Target, protein lgg: MAFSGYIPTFKERHSFAARAKDASEARQQQPNKIPVVIERFEGEKYLPLLDRCKFLVPDHITIAELMQIVRRRLQLHPDQTFFLLVNEKSMVSNSMNMYQLYQQEADQDGFLYMVYTSQPAFGSIK

Starting minibinder: PSELLRRVYEIAEEYVEKGKISGNYRMRIIAEVNNPGYSQLVVLLVDENGEAETVVIIVEDKDELEELKRELFEIEEEQARQ

Modelled complex:
């Protein structure tokens, strides 16, 4: 397996003003959904890319349910190692719903940022 | 144009329709991820305002991948001459 090139992040591709406008409009049009950016960890070598990074996620689903949605979209086997990190941190409680997570962790631009990785989520990642 | 290139434009035009980039965009290959049994080719779309989006194309056939890369390289070269 090989990876070549650098894929700019959502924040690198769009100005703060553009991102803030995008998140605000999405929330206004679908107030029961959370605007989420999900990207592959920059150092990831095994998991495939998602075909897009922006998602509108129902505010009532849990982090665990979101992880299953992402697994399915990546076509991962159920026992494949997969971690979803919020704001470059370890996972919060898997039972927390997206509304609660958004209130705690949303970026100033109005998006909730996540990365996925096959590596352990704690401080041994280098 | 190949079916894969048509797919790239189809996805790009969805971004334009949703207002994520303007209809005046350039495209270029920026990355290739080679997985067991398939590759993912990443095409960067950049509009005249500097807004950017990515298109990820999954290709299982190496000949189709090389054809798509040739097509996109030709487009990039033509865009650079303008």
């Amino acid at each position: 397996m090989a990876f070549s090139g650098y894929i700019p992040t959502f924040k690198e591709r769009h100005s703060f003003a553009a991102r803030a406008k995008d998140a605000s409009e999405a929330r206004q049009q679908q107030p029961n959904k959370i605007p989420v950016v999900i990207e592959r960890f920059e150092g990831e070598k095994y998991l495939p890319l998602l075909d897009r990074c922006k998602f509108l996620v129902p505010d009532h689903i849990t982090i665990a349910e979101l992880m299953q949605i992402v697994r399915r979209r990546l076509q991962l086997h159920p026992d494949q190692t997969f971690f979803l990190l919020v704001n470059e941190k370890s996972m919060v409680s898997n039972s927390m719903n997206m509304y609660q997570l958004y209130q705690q962790e949303a970026d100033q631009d109005g998006f909730l940022y996540m990365v996925y990785t096959s590596q352990p989520a704690f401080g041994s990642i280098k | 144009p190949s079916e894969l290139l048509r797919r790239v434009y189809e996805i790009a035009e969805e971004y334009v329709e949703k207002g994520k980039i303007s209809g005046n965009y350039r495209m270029r290959i920026i990355a290739e991820v080679n997985n067991p049994g398939y590759s993912q080719l990443v095409v960067l779309l950049v509009d005249e305002n500097g807004e950017a989006e990515t298109v990820v194309i999954i290709v299982e056939d190496k000949d189709e991948l090389e054809e798509l890369k040739r097509e996109l390289f030709e487009i990039e070269e033509e865009q650079a001459r303008q």

All structures here are computed models of the binder with its target, and all outcomes are predictions rather than measurements.

## Mutant 1

Should T to R at binder position 54 be considered a downgrade from the starting design?

Result: Yes, a predicted downgrade. T54, in strand 3, rests against target R13, and the mutant has no reliable binding pose. A long, positive side chain may crowd or repel that arginine. The starting design remains the current lead.

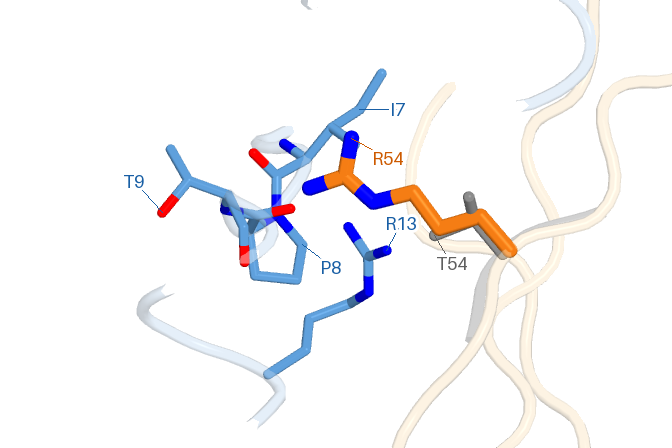
T to R at position 54, overlaid on the earlier pose, with the old side chain gray, the new one orange and target I7, P8, T9 and R13 blue. In every panel, a dashed line is a polar contact in that particular model; the text follows the consensus of the predictions, so the two can differ.

## Mutant 2

Is E to D at position 32 a gain, a loss or neutral for predicted binding?

Result: A large gain. In strand 1, E32 makes a backbone hydrogen bond with target S4, whereas D32 lies against target F3. Binder I29 now also meets F3, binder I30 forms a backbone hydrogen bond with target G5, and binder F73 reaches target M1. The shorter acid may let the target's N-terminal segment settle along the strand. This becomes the current lead.

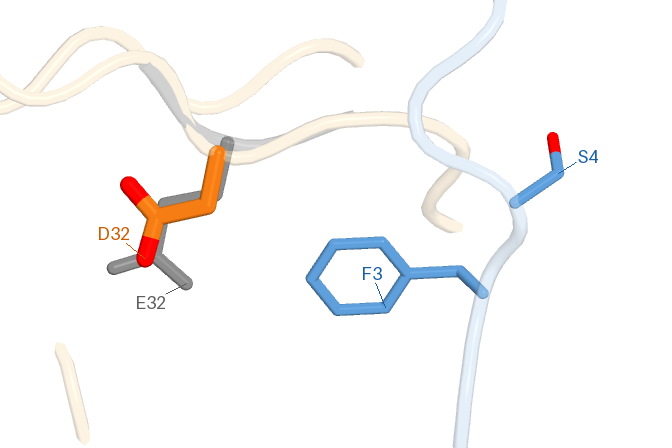
E to D at position 32, beside target F3 and S4.

## Mutant 3

Quick check on V to L at position 33: gain, loss or wash?

Result: A large predicted loss. V33, in strand 1, touches target L49, and the mutant cannot be placed with confidence. Leucine is also hydrophobic, so its size or shape may fit poorly in this particular design.

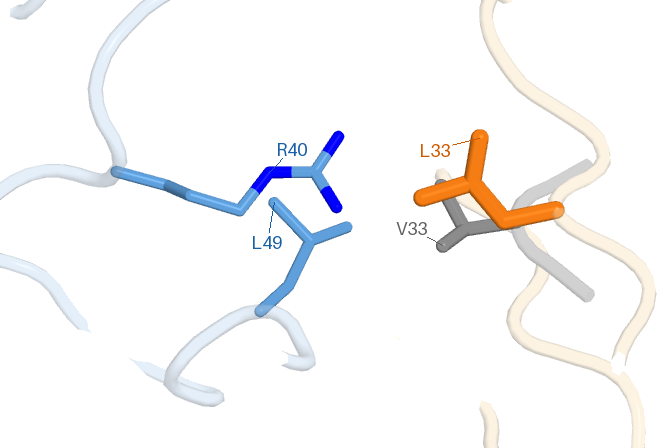
V to L at position 33, overlaid on the earlier pose near target R40 and L49.

## Mutant 4

Would I to V at position 30, together with V to L at position 33, give a better binder?

Result: No, predicted binding is far worse. In the current lead, I30 contacts target G5 and I7, and V33 contacts target L49. No dependable pose emerges for the mutant. L33 alone is already damaging here, and trimming position 30 does not rescue it.

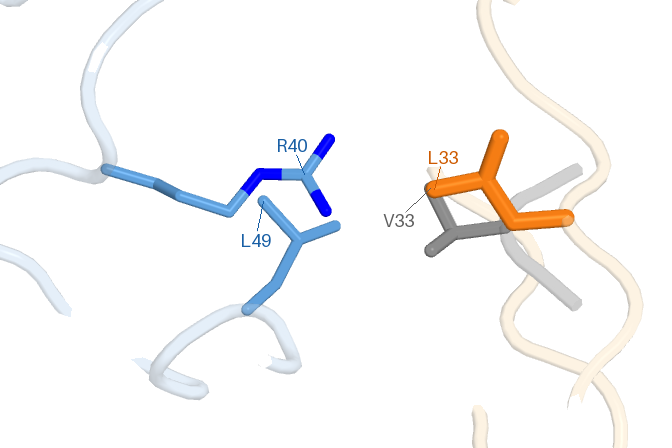
The double mutant's V to L at position 33, overlaid on the earlier pose near target R40 and L49.

## Mutant 5

Does I to A at position 30 count as a downgrade?

Result: No, essentially a lateral move in the prediction. Alanine keeps the backbone bond to target G5 but no longer reaches target I7. Binder V33 and L44 pick up target R40 and P8, while binder K20 and V56 lose target D22 and D51. These shifts may cancel out. The current lead keeps I30.

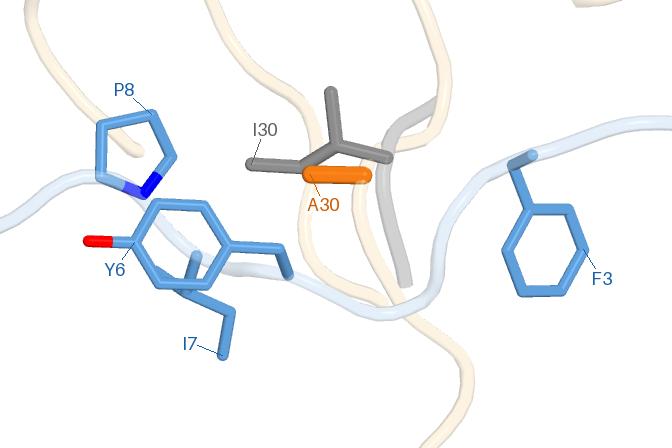
I to A at position 30, with target F3, Y6, I7 and P8.

## Mutant 6

How should F to V at position 73 be labelled: gain, loss or neutral?

Result: A predicted loss. F73, in helix 2, leans on target M1, while valine makes no lasting target contact. It is probably too short to cover the methionine.

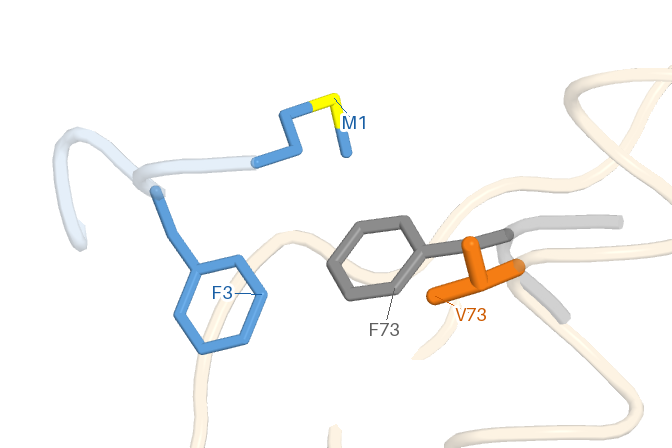
F to V at position 73, near target M1 and F3.

## Mutant 7

And F to I at position 73: gain, loss or wash?

Result: A predicted loss. Isoleucine touches target M1 as phenylalanine does, so the contacts do not explain the drop. Both replacements at this position suggest that a broad aromatic ring fits better than a branched side chain.

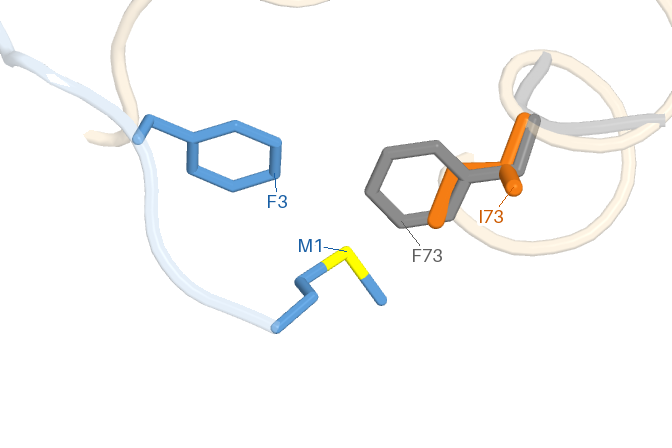
F to I at position 73, near target M1 and F3.

## Mutant 8

Would ordering K to E at position 18 give a better binder?

Result: Yes, a better one is predicted. Neither side chain holds a steady target contact from this spot in helix 1, though the backbone of binder A52 gains a hydrogen bond to target R13. Reversing the charge may improve longer-range attraction to basic target residues. This becomes the current lead.

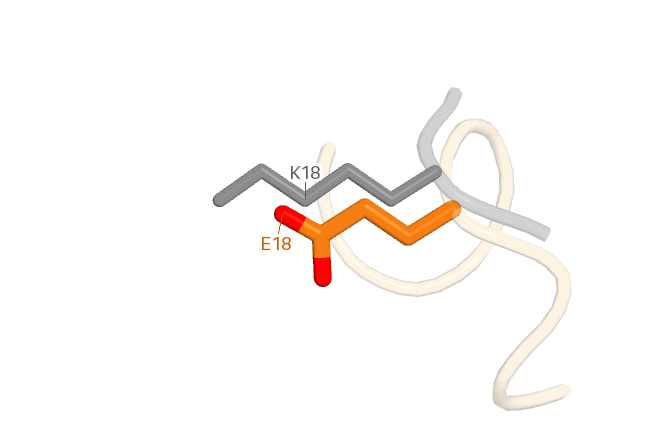
K to E at position 18, with no target residue close enough to draw.

## Mutant 9

Is E to L at position 51 a step down from the current lead?

Result: Yes, a large predicted downgrade. E51, in strand 3, hydrogen bonds to target H14. Leucine's side chain cannot do so, which may be why the mutant's placement is uncertain.

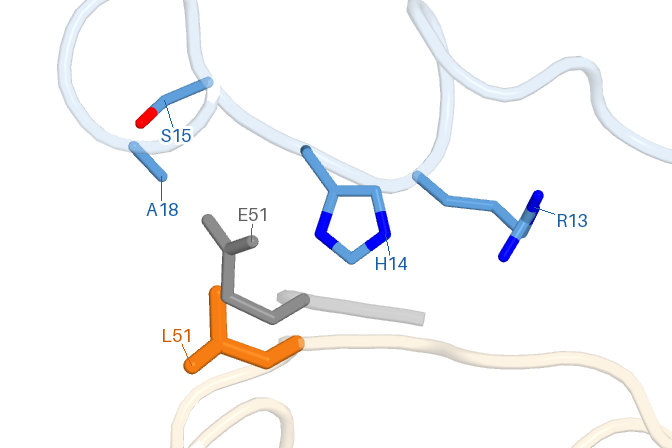
E to L at position 51, with target R13, H14, S15 and A18.

## Mutant 10

Does V to M at position 33 rate as a gain, a loss or neutral?

Result: A large predicted loss. Methionine retains valine's contact with target L49, but binder V42 separates from target I7. The longer side chain may disturb neighboring packing in this design.

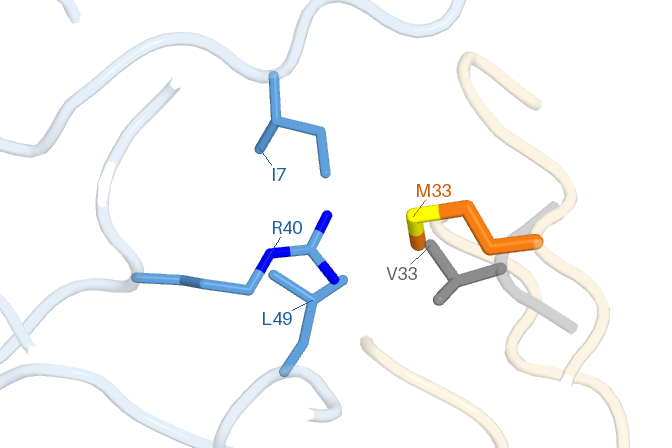
V to M at position 33, among target I7, R40 and L49.

## Mutant 11

Quick check on E to I at position 51: gain, loss or wash?

Result: A large predicted loss. Isoleucine removes the carboxylate that bonds to target H14, and no convincing pose remains. Two differently shaped hydrophobic residues fare alike, suggesting that this site needs a polar group.

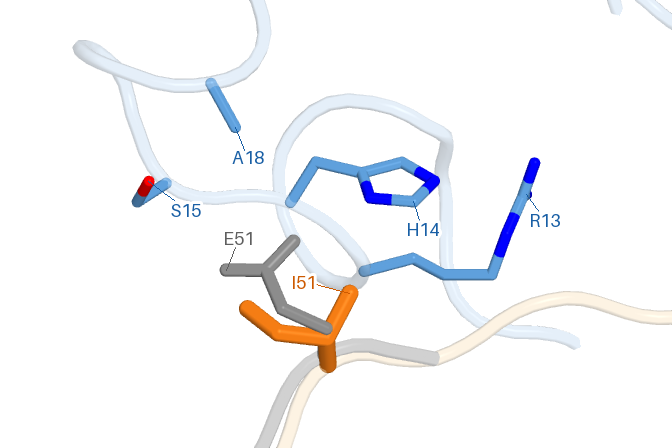
E to I at position 51, overlaid on the earlier pose near target R13, H14, S15 and A18.

## Mutant 12

Would E to H at position 53 improve on the current lead?

Result: No, it is expected to bind far worse. E53, in strand 3, forms a salt bridge with target R13 and both touches and hydrogen bonds to target H14. The mutant has no trustworthy pose, probably because a mostly neutral histidine cannot replace that charge pairing.

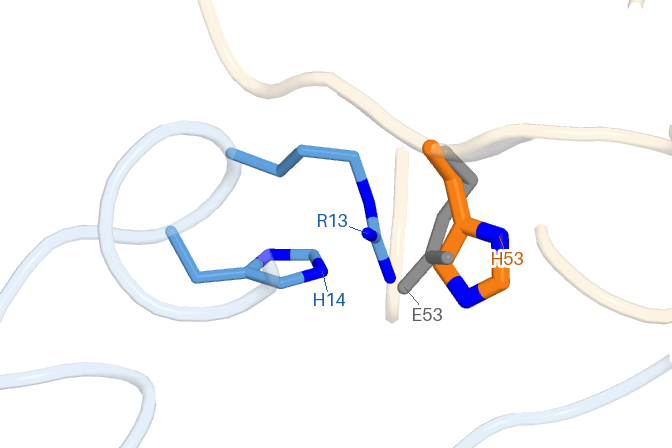
E to H at position 53, overlaid on the earlier pose beside target R13 and H14.

## Mutant 13

Should D to W at position 32 be considered a downgrade?

Result: Yes, a large predicted downgrade. Tryptophan keeps aspartate's contact with target F3, hydrogen bonds to its backbone and also touches target A2. However, binder I29, I30 and F73 lose their respective links to target F3, G5 and M1, the same ones that arrive with D32. The bulky ring seems to make its own contacts by displacing the target's N-terminal segment.

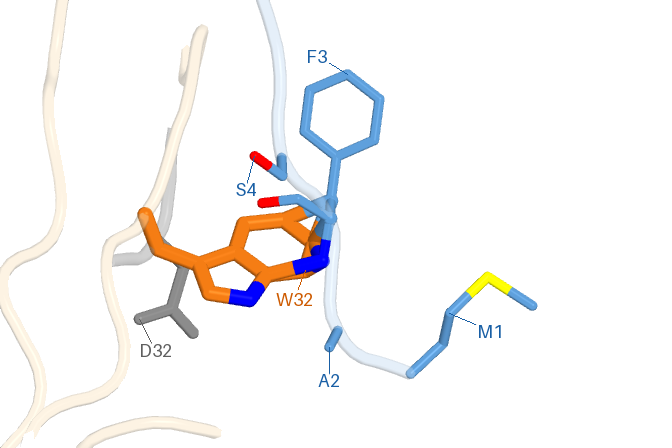
D to W at position 32, with target M1, A2, F3 and S4.

## Mutant 14

Is N to F at position 35 a gain, a loss or neutral?

Result: A predicted gain. N35, in strand 1, only grazes target Y46 and P48, whereas phenylalanine sits against target L47 and P48. Binder Q40 also gains contact with P48, while binder V33 loosens from target L49. The ring likely suits this nonpolar loop better than an amide does. This becomes the current lead.

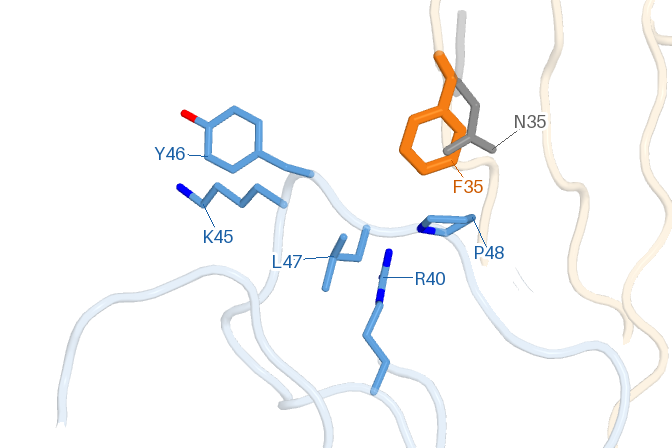
N to F at position 35, near target Y46, L47 and P48.

## Mutant 15

K to D at position 20, plus V to L at position 33: gain, loss or wash?

Result: A predicted gain. In a binder loop, K20 pairs with target D22 but sits near the like charge of target K54. D20 reverses this, pairing with K54 while lying near D22. V33 only brushes target R40 and L49, whereas L33 packs against L49, as binder V56 now does.

Leucine's earlier penalty appears to depend on its surroundings, which now include E18, D20 and F35. Neither replacement is tested alone in this background, so neither can take the credit. Both carry forward.

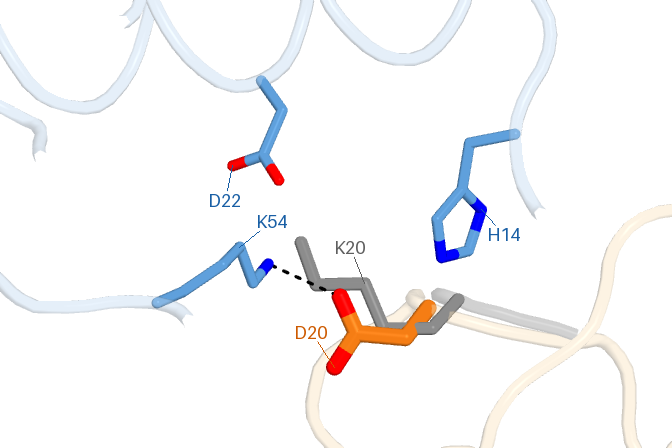
K to D at position 20, with target H14, D22 and K54.

## Mutant 16

Would ordering K to T at position 69 give a better binder?

Result: No, predicted binding is about equivalent. K69, in helix 2, rests on target M1. Threonine loses that contact, but binder F73 gains one with target F3, perhaps compensating. The current lead keeps K69.

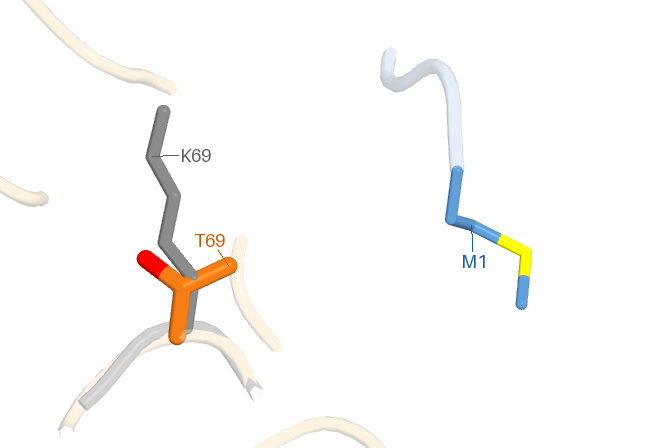
K to T at position 69, near target M1.

## The best design and what the target wants

Mutant 15 is the best overall and is predicted to bind far better than the start. It carries E18, D20, D32, L33 and F35.

Its sequence: PSELLRRVYEIAEEYVEEGDISGNYRMRIIADLNFPGYSQLVVLLVDENGEAETVVIIVEDKDELEELKRELFEIEEEQARQ

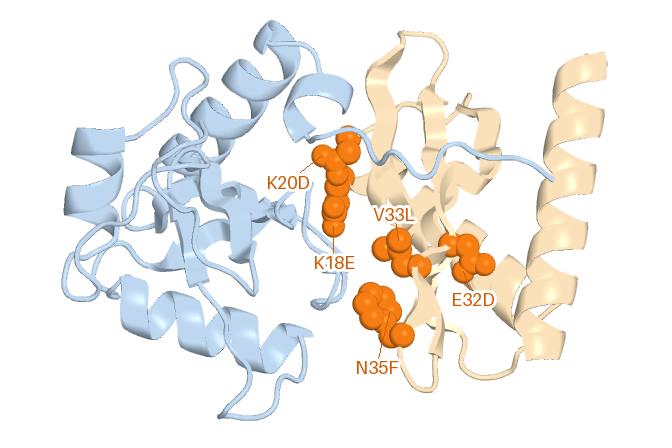
The final complex, with the target pale blue, the binder pale orange and side chains that differ from the start as orange spheres.

At target R13 and H14, the predictions favor glutamates at binder positions 51 and 53, flanking the backbone hydrogen bonds of A52. Acids also face other basic residues in the final model: binder E14 and E18 pair with target R52, and binder D20 with target K54.

Along the target's N-terminal segment, they favor a short aspartate at binder position 32, an aromatic ring at 73 and a backbone bond from position 30 to target G5. Smaller side chains are tolerated at 30 and 69. The target loop from L47 to L49 suits nonpolar packing from binder F35 and L33, supported by Q40.

The predictions argue against hydrophobic residues at binder position 51, histidine at 53, arginine at 54, tryptophan at 32, and valine or isoleucine at 73. Enlarging position 33 calls for care, since it fares well only as leucine in a design that also has E18, D20 and F35.